# Designing a nanobody against the helical face of ParE

The site on ParE, a plasmid stabilization system protein from Cytophagales, posed a problem of mixed chemistry. Its helices and a neighbouring strand exposed aromatic and aliphatic side chains among charges of both signs. A binder had to cover the oily surface while leaving those charges either paired or in water.

Target sequence: MALNVIWTEEAKNSLSDIILYLEENWTEREIRKFFVRLEECVELIALNPQRAKDSLRKPNTKEFQHSVNTTIFYQYDEVNVVILKVWANAQNPDSL

Starting nanobody (VHH): QVQLQESGGGLVQAGGSLRLSCAGSGRLSGALYVAWFRQAPGKEREFVSSIYPPIDFTVYRDSVKGRFTIARDNAANAVYLQMNSLKPEDTAVYYCAARGYDDPERYWGQGTQVTVSS

Computed backbone of the complex, before any changes:
Amino acid sequence: MALNVIWTEEAKNSLSDIILYLEENWTEREIRKFFVRLEECVELIALNPQRAKDSLRKPNTKEFQHSVNTTIFYQYDEVNVVILKVWANAQNPDSL
Amino acid sequence: QVQLQESGGGLVQAGGSLRLSCAGSGRLSGALYVAWFRQAPGKEREFVSSIYPPIDFTVYRDSVKGRFTIARDNAANAVYLQMNSLKPEDTAVYYCAARGYDDPERYWGQGTQVTVSS
């Protein structure tokens, strides 16, 4: 059974910034691909949270690669996966 | 396959409110995301707000934050845009758009006119 998925406010805010950027700058096809992949990533994380690599940036944190430019940061325990941030390095590395 | 119909537009005085509705002929609850756009005369169509149903996630353009609220009603198979504190600059044709999980293209409605008088 997949673990429960919880989104922090920081994760929701970071995702909101990415979506607004996509709506302003990318095609509808790329926006669709982003969401389809996001759903796949969350499902994979919830089923098997230990498989992603450990983050060098944050202690006790996993990094799951959504795409070349986007990484999902999360923590987990026996019951929950907590999505901490969705980070996009293509937006502007200095602002992230 | 999905057909969208906007409603709820009209003429309203500045400071007033309107509630737009986007109803689908197919399952709008199965859409990957639903968005509102608007287009004023002589201007490009611009993004207003969107909702991503799987995580109850909403996005707003800066100029409408705090005034507009997007929400989904699965029982009615509809998405609403509550527009409060309307300004003359909000005058536009408002379009809803939706994208199905398997569809490569976004579906667009016919649009509904919103006119805000000063």

Residues are numbered sequentially along each chain, not by an antibody scheme. Nothing was measured in a lab: every structure was predicted, and every effect was judged by computation.

In the starting model, the nanobody's CDR1 lay against target Arg32 and Phe35. CDR2 and framework Phe47 covered a stretch that included target Trp7, Leu15, Ile19, Leu20 and Glu39, while CDR3 arginines paired with target Glu23 and Glu28. Each design made one change to the parent, meaning the best design up to that point.

## 1. G100P in CDR3

Against the parent, G100P was predicted to leave binding essentially unchanged. Binder Gly100 had only grazed target Arg32, and proline made no consistent contact. The loop apparently tolerated a stiffer backbone here without profiting from it, and the parent was kept.

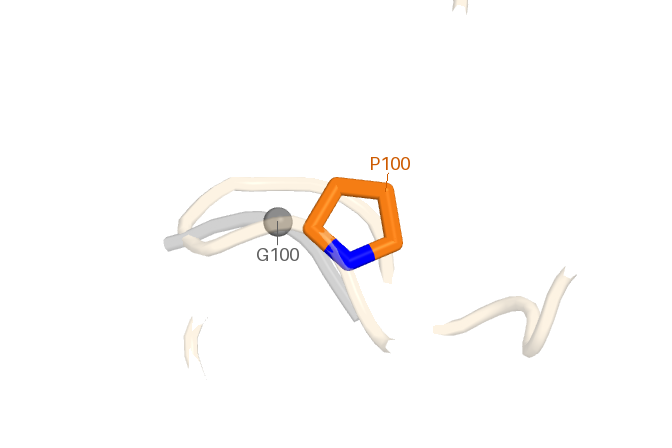
G100P, with the old side chain gray and the new one orange; target residues are blue in these close-ups, but none was near enough to draw here. Here and below, any dashes link polar atoms that lie close in one sampled model; the text counts only contacts that most of the models share.

## 2. D102M in CDR3

The D102M variant was modelled as less able to bind the target. Binder Asp102 had made only marginal contact with target Arg32, and the methionine variant could not be placed with confidence. The acid may have offered a favourable charge near that arginine or supported the loop's shape, but the contacts did not settle this. Aspartate stayed.

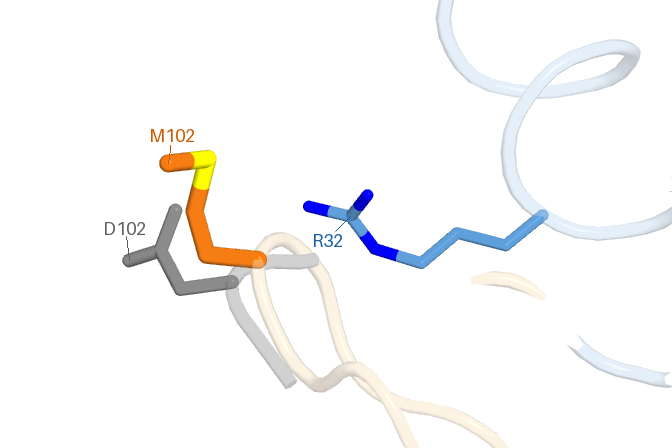
D102M beside target Arg32.

## 3. F57L in CDR2

Under F57L, predicted affinity rose sharply. Binder Phe57 had rested on target Lys12, Leu15, Ser16 and Ile19; leucine gave up Ile19 but kept the rest. Elsewhere, binder Tyr101 came to pack against target Glu39. A smaller, more pliable hydrophobic side chain may have fitted this helix better than a flat ring, letting the whole nanobody settle. This design became the parent.

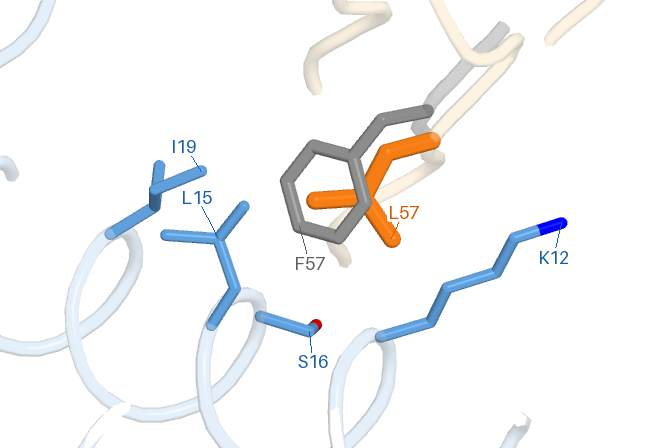
F57L with target Lys12, Leu15, Ser16 and Ile19.

## 4. T58N in CDR2

The computation placed T58N about level with the parent. Threonine and asparagine both just brushed target Ser16, suggesting that this polar side chain contributed little. Binder Tyr52 gained contact with target Leu38 to no evident benefit, and the change was not kept.

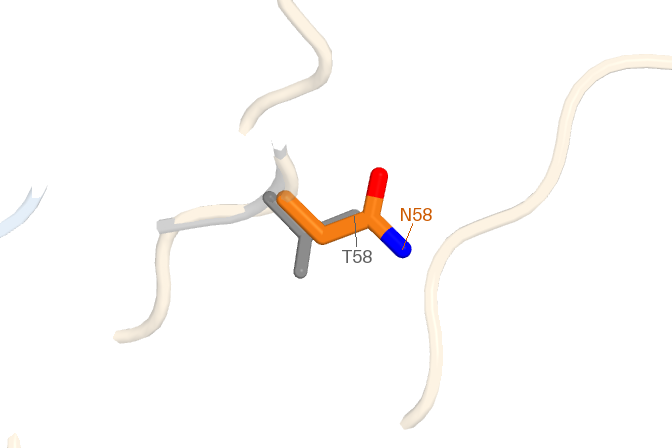
T58N, with no target residue near enough to draw.

## 5. L57K in CDR2

The L57K complex was predicted to hold together far less tightly than the parent's. Binder Leu57 had lain against target Lys12, Leu15 and Ser16, whereas lysine yielded no reliable binding arrangement. A positive charge was probably unwelcome beside the target's own lysine and its oily leucine. Leu57 was retained.

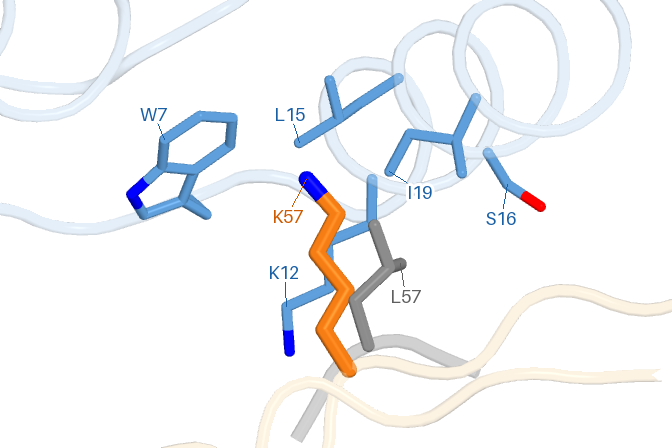
L57K laid onto the parent's pose, with target Trp7, Lys12, Leu15, Ser16 and Ile19.

## 6. Y33F in CDR1

For Y33F, expected binding was on par with the parent's. In the parent, binder Tyr33 hydrogen-bonded to target Glu23 and packed against Glu23, Ile31 and Phe35. Phenylalanine lacked the hydroxyl and sat against Ile19 and Phe35, while binder Arg99 stopped packing on target Glu28. The hydrogen bond thus seemed dispensable, perhaps because the new hydrophobic contact compensated. The parent stood.

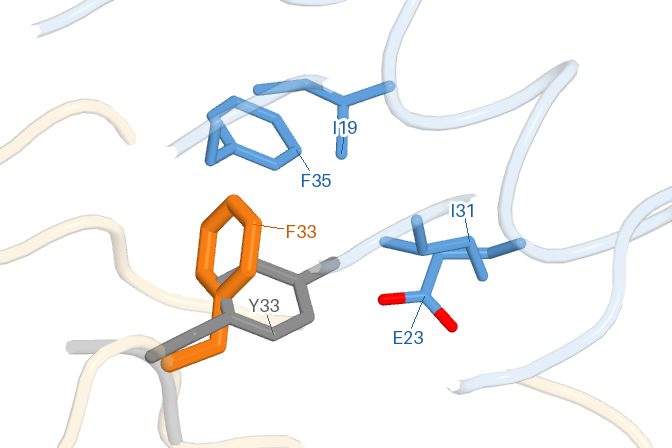
Y33F with target Ile19, Glu23, Ile31 and Phe35.

## 7. Y52M in CDR2

Y52M was predicted to make a poorer binder than the parent. Binder Tyr52 had packed against target Phe35 and Glu39 and hydrogen-bonded to the glutamate. Methionine kept only Phe35. With neither a ring nor a side-chain donor, it presumably could not serve both the oily and the acidic parts of this patch. It was dropped.

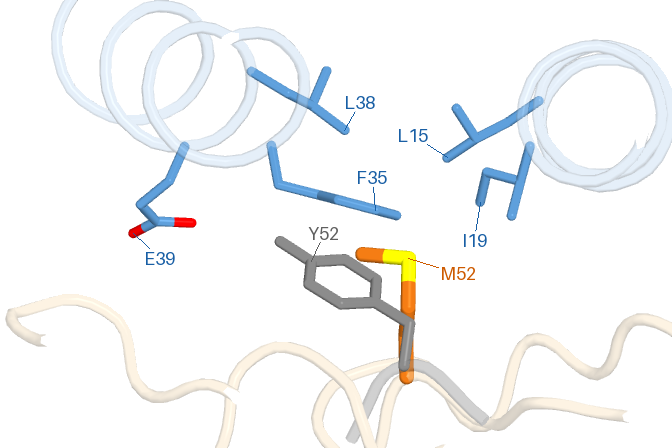
Y52M with target Leu15, Ile19, Phe35, Leu38 and Glu39.

## 8. G100S in CDR3

The G100S variant appeared, in the model, about as able to bind as the parent. Serine skimmed target Arg32 just as glycine had, and its hydroxyl found no partner on the target. Glycine remained.

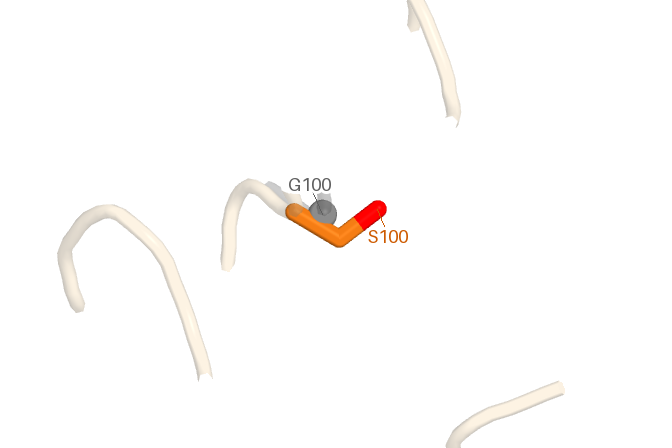
G100S, with no target residue within drawing range.

## 9. I55Y in CDR2

With I55Y, computed affinity moved downward. Binder Ile55 had packed against target Trp7, on the strand. Tyrosine kept that contact and reached Phe35 too, but binder Tyr33 lost its packing and hydrogen bond with target Glu23. Since Y33F had shed that bond harmlessly, the likelier cost was a bulky ring shifting the overall fit. Isoleucine was kept.

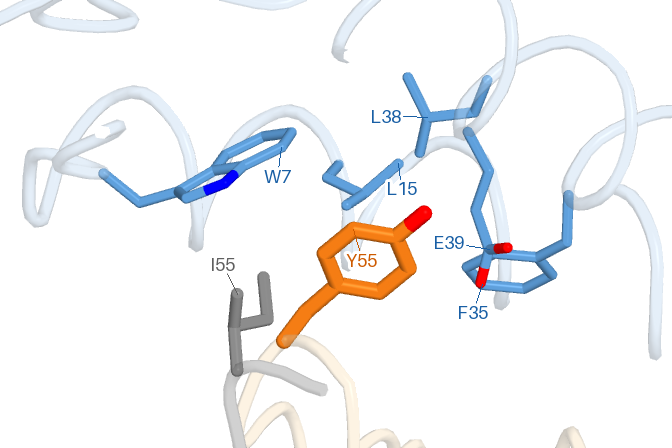
I55Y with target Trp7, Leu15, Phe35, Leu38 and Glu39.

## 10. V59L in CDR2

Prediction put V59L far below the parent. At binder position 59, valine and leucine both contacted target Ser16, Ile19 and Leu20. The losses came in CDR3: binder Arg99 no longer packed against target Glu28, and binder Tyr101 lost its packing and hydrogen bond with target Glu39. The longer side chain may have acted as a wedge in an already filled space. Val59 stayed.

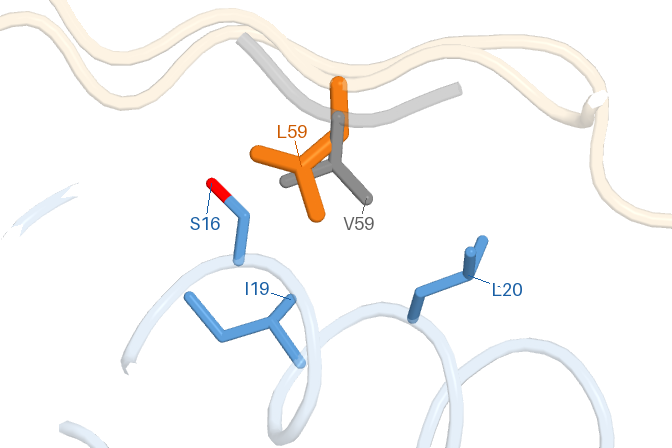
V59L against target Ser16, Ile19 and Leu20.

## 11. Y52H in CDR2

The Y52H complex was modelled as less tight than the parent's. Like methionine, histidine held on to target Phe35 but lost Glu39, and binder Tyr33 also stopped packing against target Glu23. Histidine can donate a hydrogen bond, but its smaller ring probably fell short of the glutamate. The change was set aside.

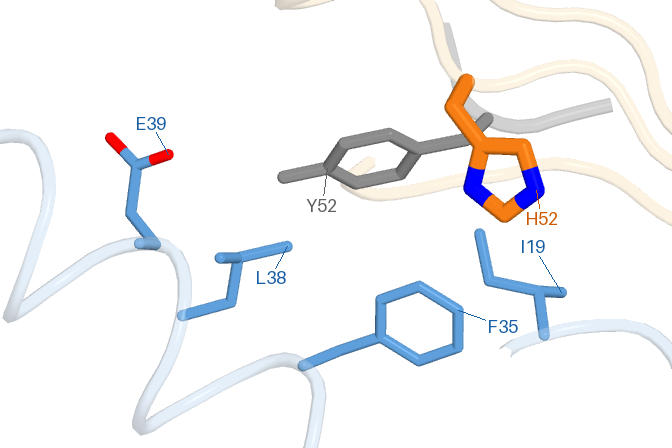
Y52H with target Ile19, Phe35, Leu38 and Glu39.

## 12. I55R in CDR2

For I55R, binding was expected to be far weaker than the parent's. Arginine replaced the isoleucine resting on target Trp7, and no trustworthy complex emerged. Although arginine can stack on tryptophan, this result and I55Y together suggested a spot suited to a compact, nonpolar side chain. Ile55 was retained.

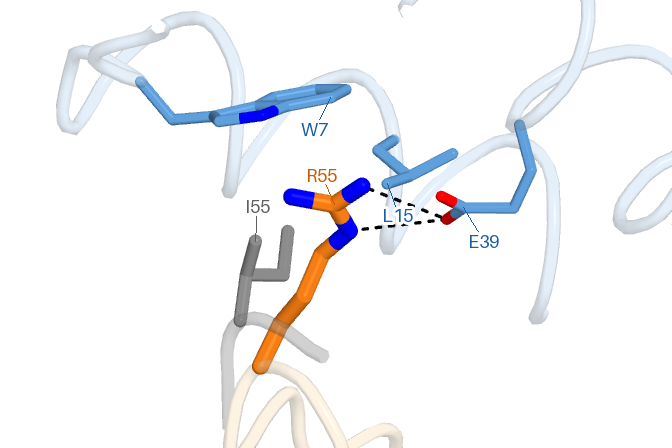
I55R with target Trp7, Leu15 and Glu39.

## 13. S50G in CDR2

S50G was predicted to leave the nanobody binding much as before. Binder Ser50 had been at the fringe of target Ile19, and glycine made no lasting contact. Packing between binder Tyr33 and target Glu23 lapsed, as did that between binder Arg99 and target Glu28, so neither seemed decisive. The parent was kept.

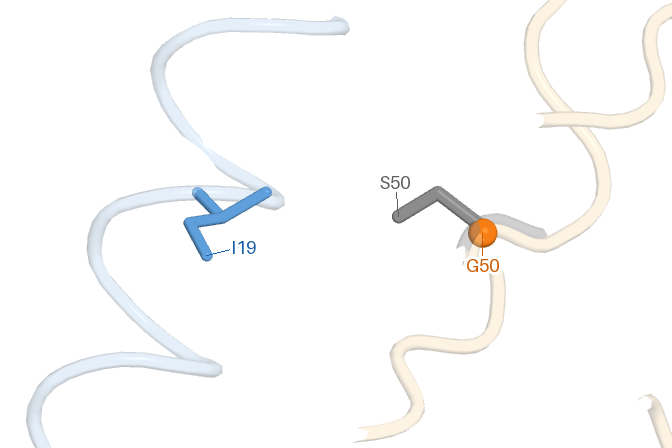
S50G near target Ile19.

## 14. Y52W in CDR2

The Y52W variant was predicted to be better able to bind the target. Tryptophan preserved tyrosine's packing on target Phe35 and Glu39 and its hydrogen bond to Glu39, and it extended to Trp7, Leu15 and Leu38. Binder Leu32 also gained target Val36, while binder Leu57 lost target Ser16.

The indole seemed to supply what methionine and histidine could not: a broad hydrophobic face together with a donor that reached the acid. This design, carrying F57L and Y52W, became the parent.

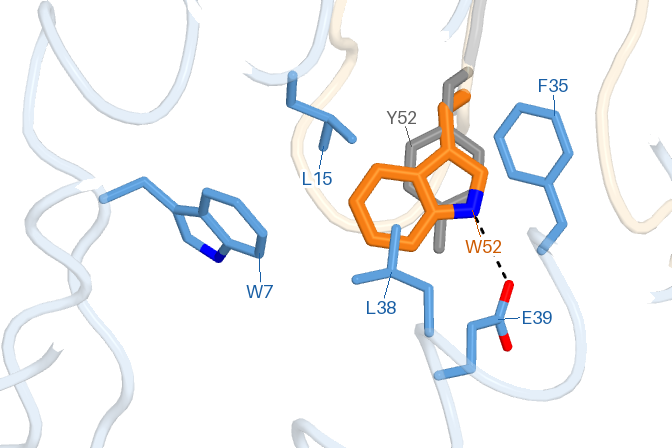
Y52W among target Trp7, Leu15, Phe35, Leu38 and Glu39.

## 15. G100S in CDR3, alongside Trp52

Under G100S, now made in the new parent, predicted affinity stayed about the same. Serine, like glycine, again only grazed target Arg32. As with proline earlier, the side chain seemed too peripheral to matter, and glycine stayed.

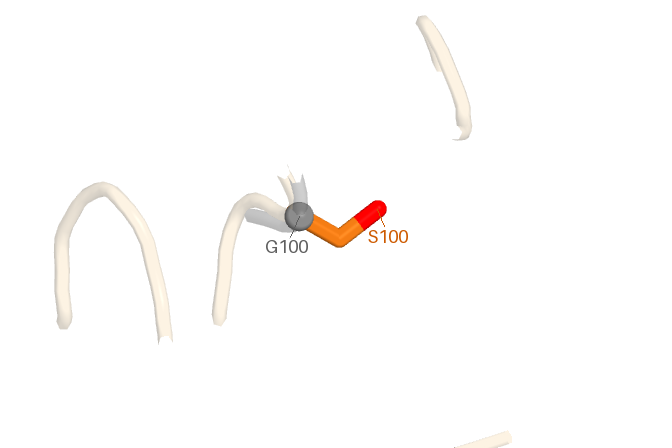
G100S, with no target residue close enough to show.

## 16. L32M in CDR1

L32M came out roughly level with the parent in the computation. Binder Leu32 had covered target Arg32, Phe35 and Val36. Methionine let go of Val36, while binder Arg99 gained a hydrogen bond to the backbone of target Glu28. These similarly sized hydrophobic residues appeared interchangeable here, and leucine was kept.

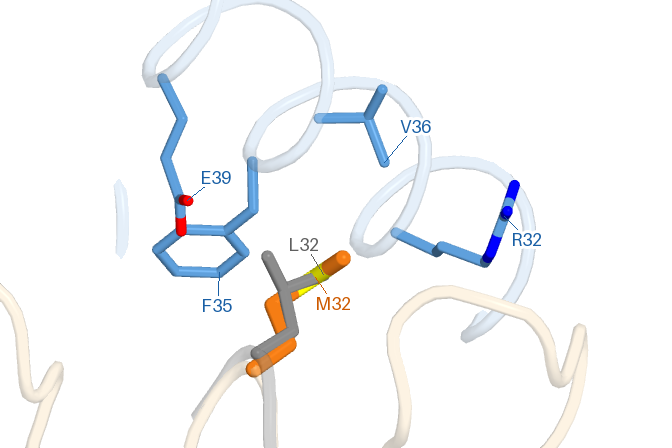
L32M with target Arg32, Phe35, Val36 and Glu39.

## 17. L57V in CDR2

The L57V variant was predicted to bind less tightly than the parent. Valine kept leucine's contacts with target Lys12 and Leu15 and added Ser16. Binder Ile55 gained target Lys12, while binder Leu32 lost target Val36. The contacts alone did not explain the decline; valine may have been too short to fill a space where phenylalanine was too bulky. Leu57 stayed.

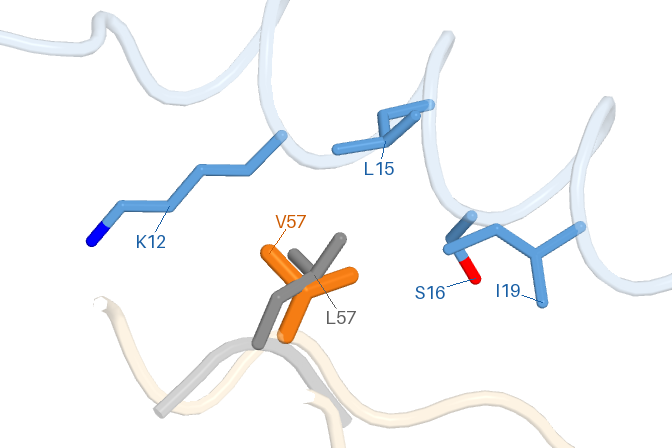
L57V with target Lys12, Leu15, Ser16 and Ile19.

## 18. P104D in CDR3

For P104D, expected binding was stronger than the parent's. Binder Pro104 had scarcely reached target Arg32, whereas aspartate formed salt bridges with both Arg29 and Arg32. The gain plausibly came from placing a carboxylate at this basic edge of the site, though removing proline could also have freed the loop. This design became the parent.

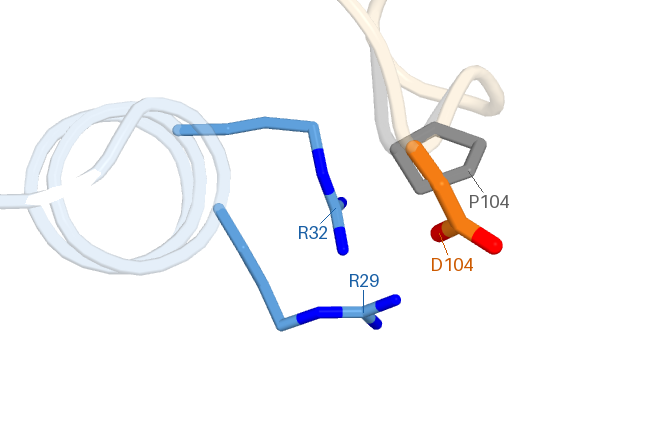
P104D with target Arg29 and Arg32.

## 19. D103S in CDR3

Against the parent, D103S was predicted to give a poorer binder. Binder Asp103 had made a backbone hydrogen bond to target Arg32, which serine only brushed. Although that bond involved the backbone, the aspartate side chain may have helped position the loop and attract the arginine. Asp103 was retained.

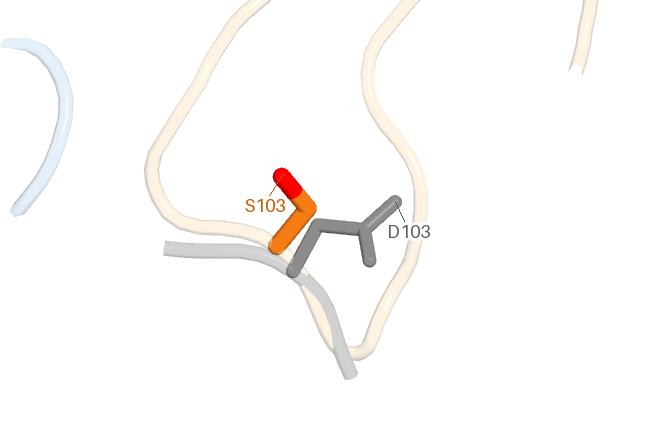
D103S, with no target residue near enough to draw.

## What the predictions favored

The best design carried F57L, Y52W and P104D. It was predicted to bind far better than the starting nanobody, with a confidently modelled interface.

Final sequence: QVQLQESGGGLVQAGGSLRLSCAGSGRLSGALYVAWFRQAPGKEREFVSSIWPPIDLTVYRDSVKGRFTIARDNAANAVYLQMNSLKPEDTAVYYCAARGYDDDERYWGQGTQVTVSS

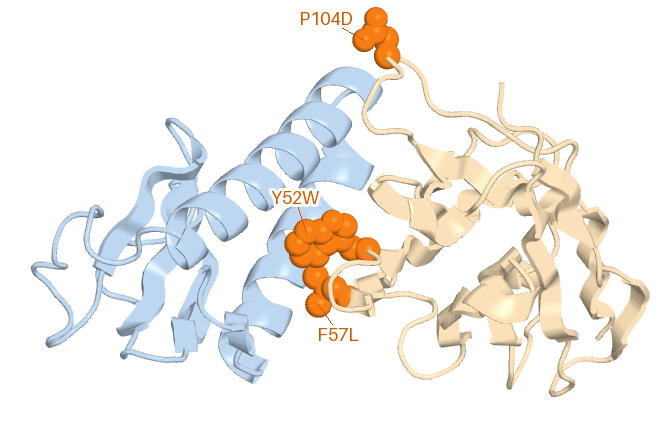
The whole final complex, with the target pale blue, the binder pale orange and the side chains that differ from the start as orange spheres.

On the hydrophobic surface, the predictions favored closely matched sizes in CDR2. Binder position 52 did best with tryptophan, which spanned target Trp7, Leu15, Phe35 and Leu38 while hydrogen-bonding to Glu39. Leucine suited position 57 against target Lys12 and Leu15, isoleucine suited 55 against Trp7, and valine suited 59 against Ile19 and Leu20. Binder Leu32 and Tyr33 added cover over target Phe35 and tolerated conservative substitutes, while positions 50, 58 and 100 were indifferent to the changes tried.

Around the charged rim, the predictions favored an acidic run at binder positions 102 to 104, near target Arg29 and Arg32. Binder Arg99 and Arg106 paired with target Glu23 and Glu28, Tyr101 met Arg32 and Glu39, and Phe47 lay on Leu20 and Glu23, although none of these binder residues was varied.

The changes to avoid, by these predictions, were positive charge at binder positions 55 or 57, extra bulk at 55 or 59, a ring or a shorter side chain at 57, a residue at 52 that lost target Glu39, and removal of the acid at 102 or 103.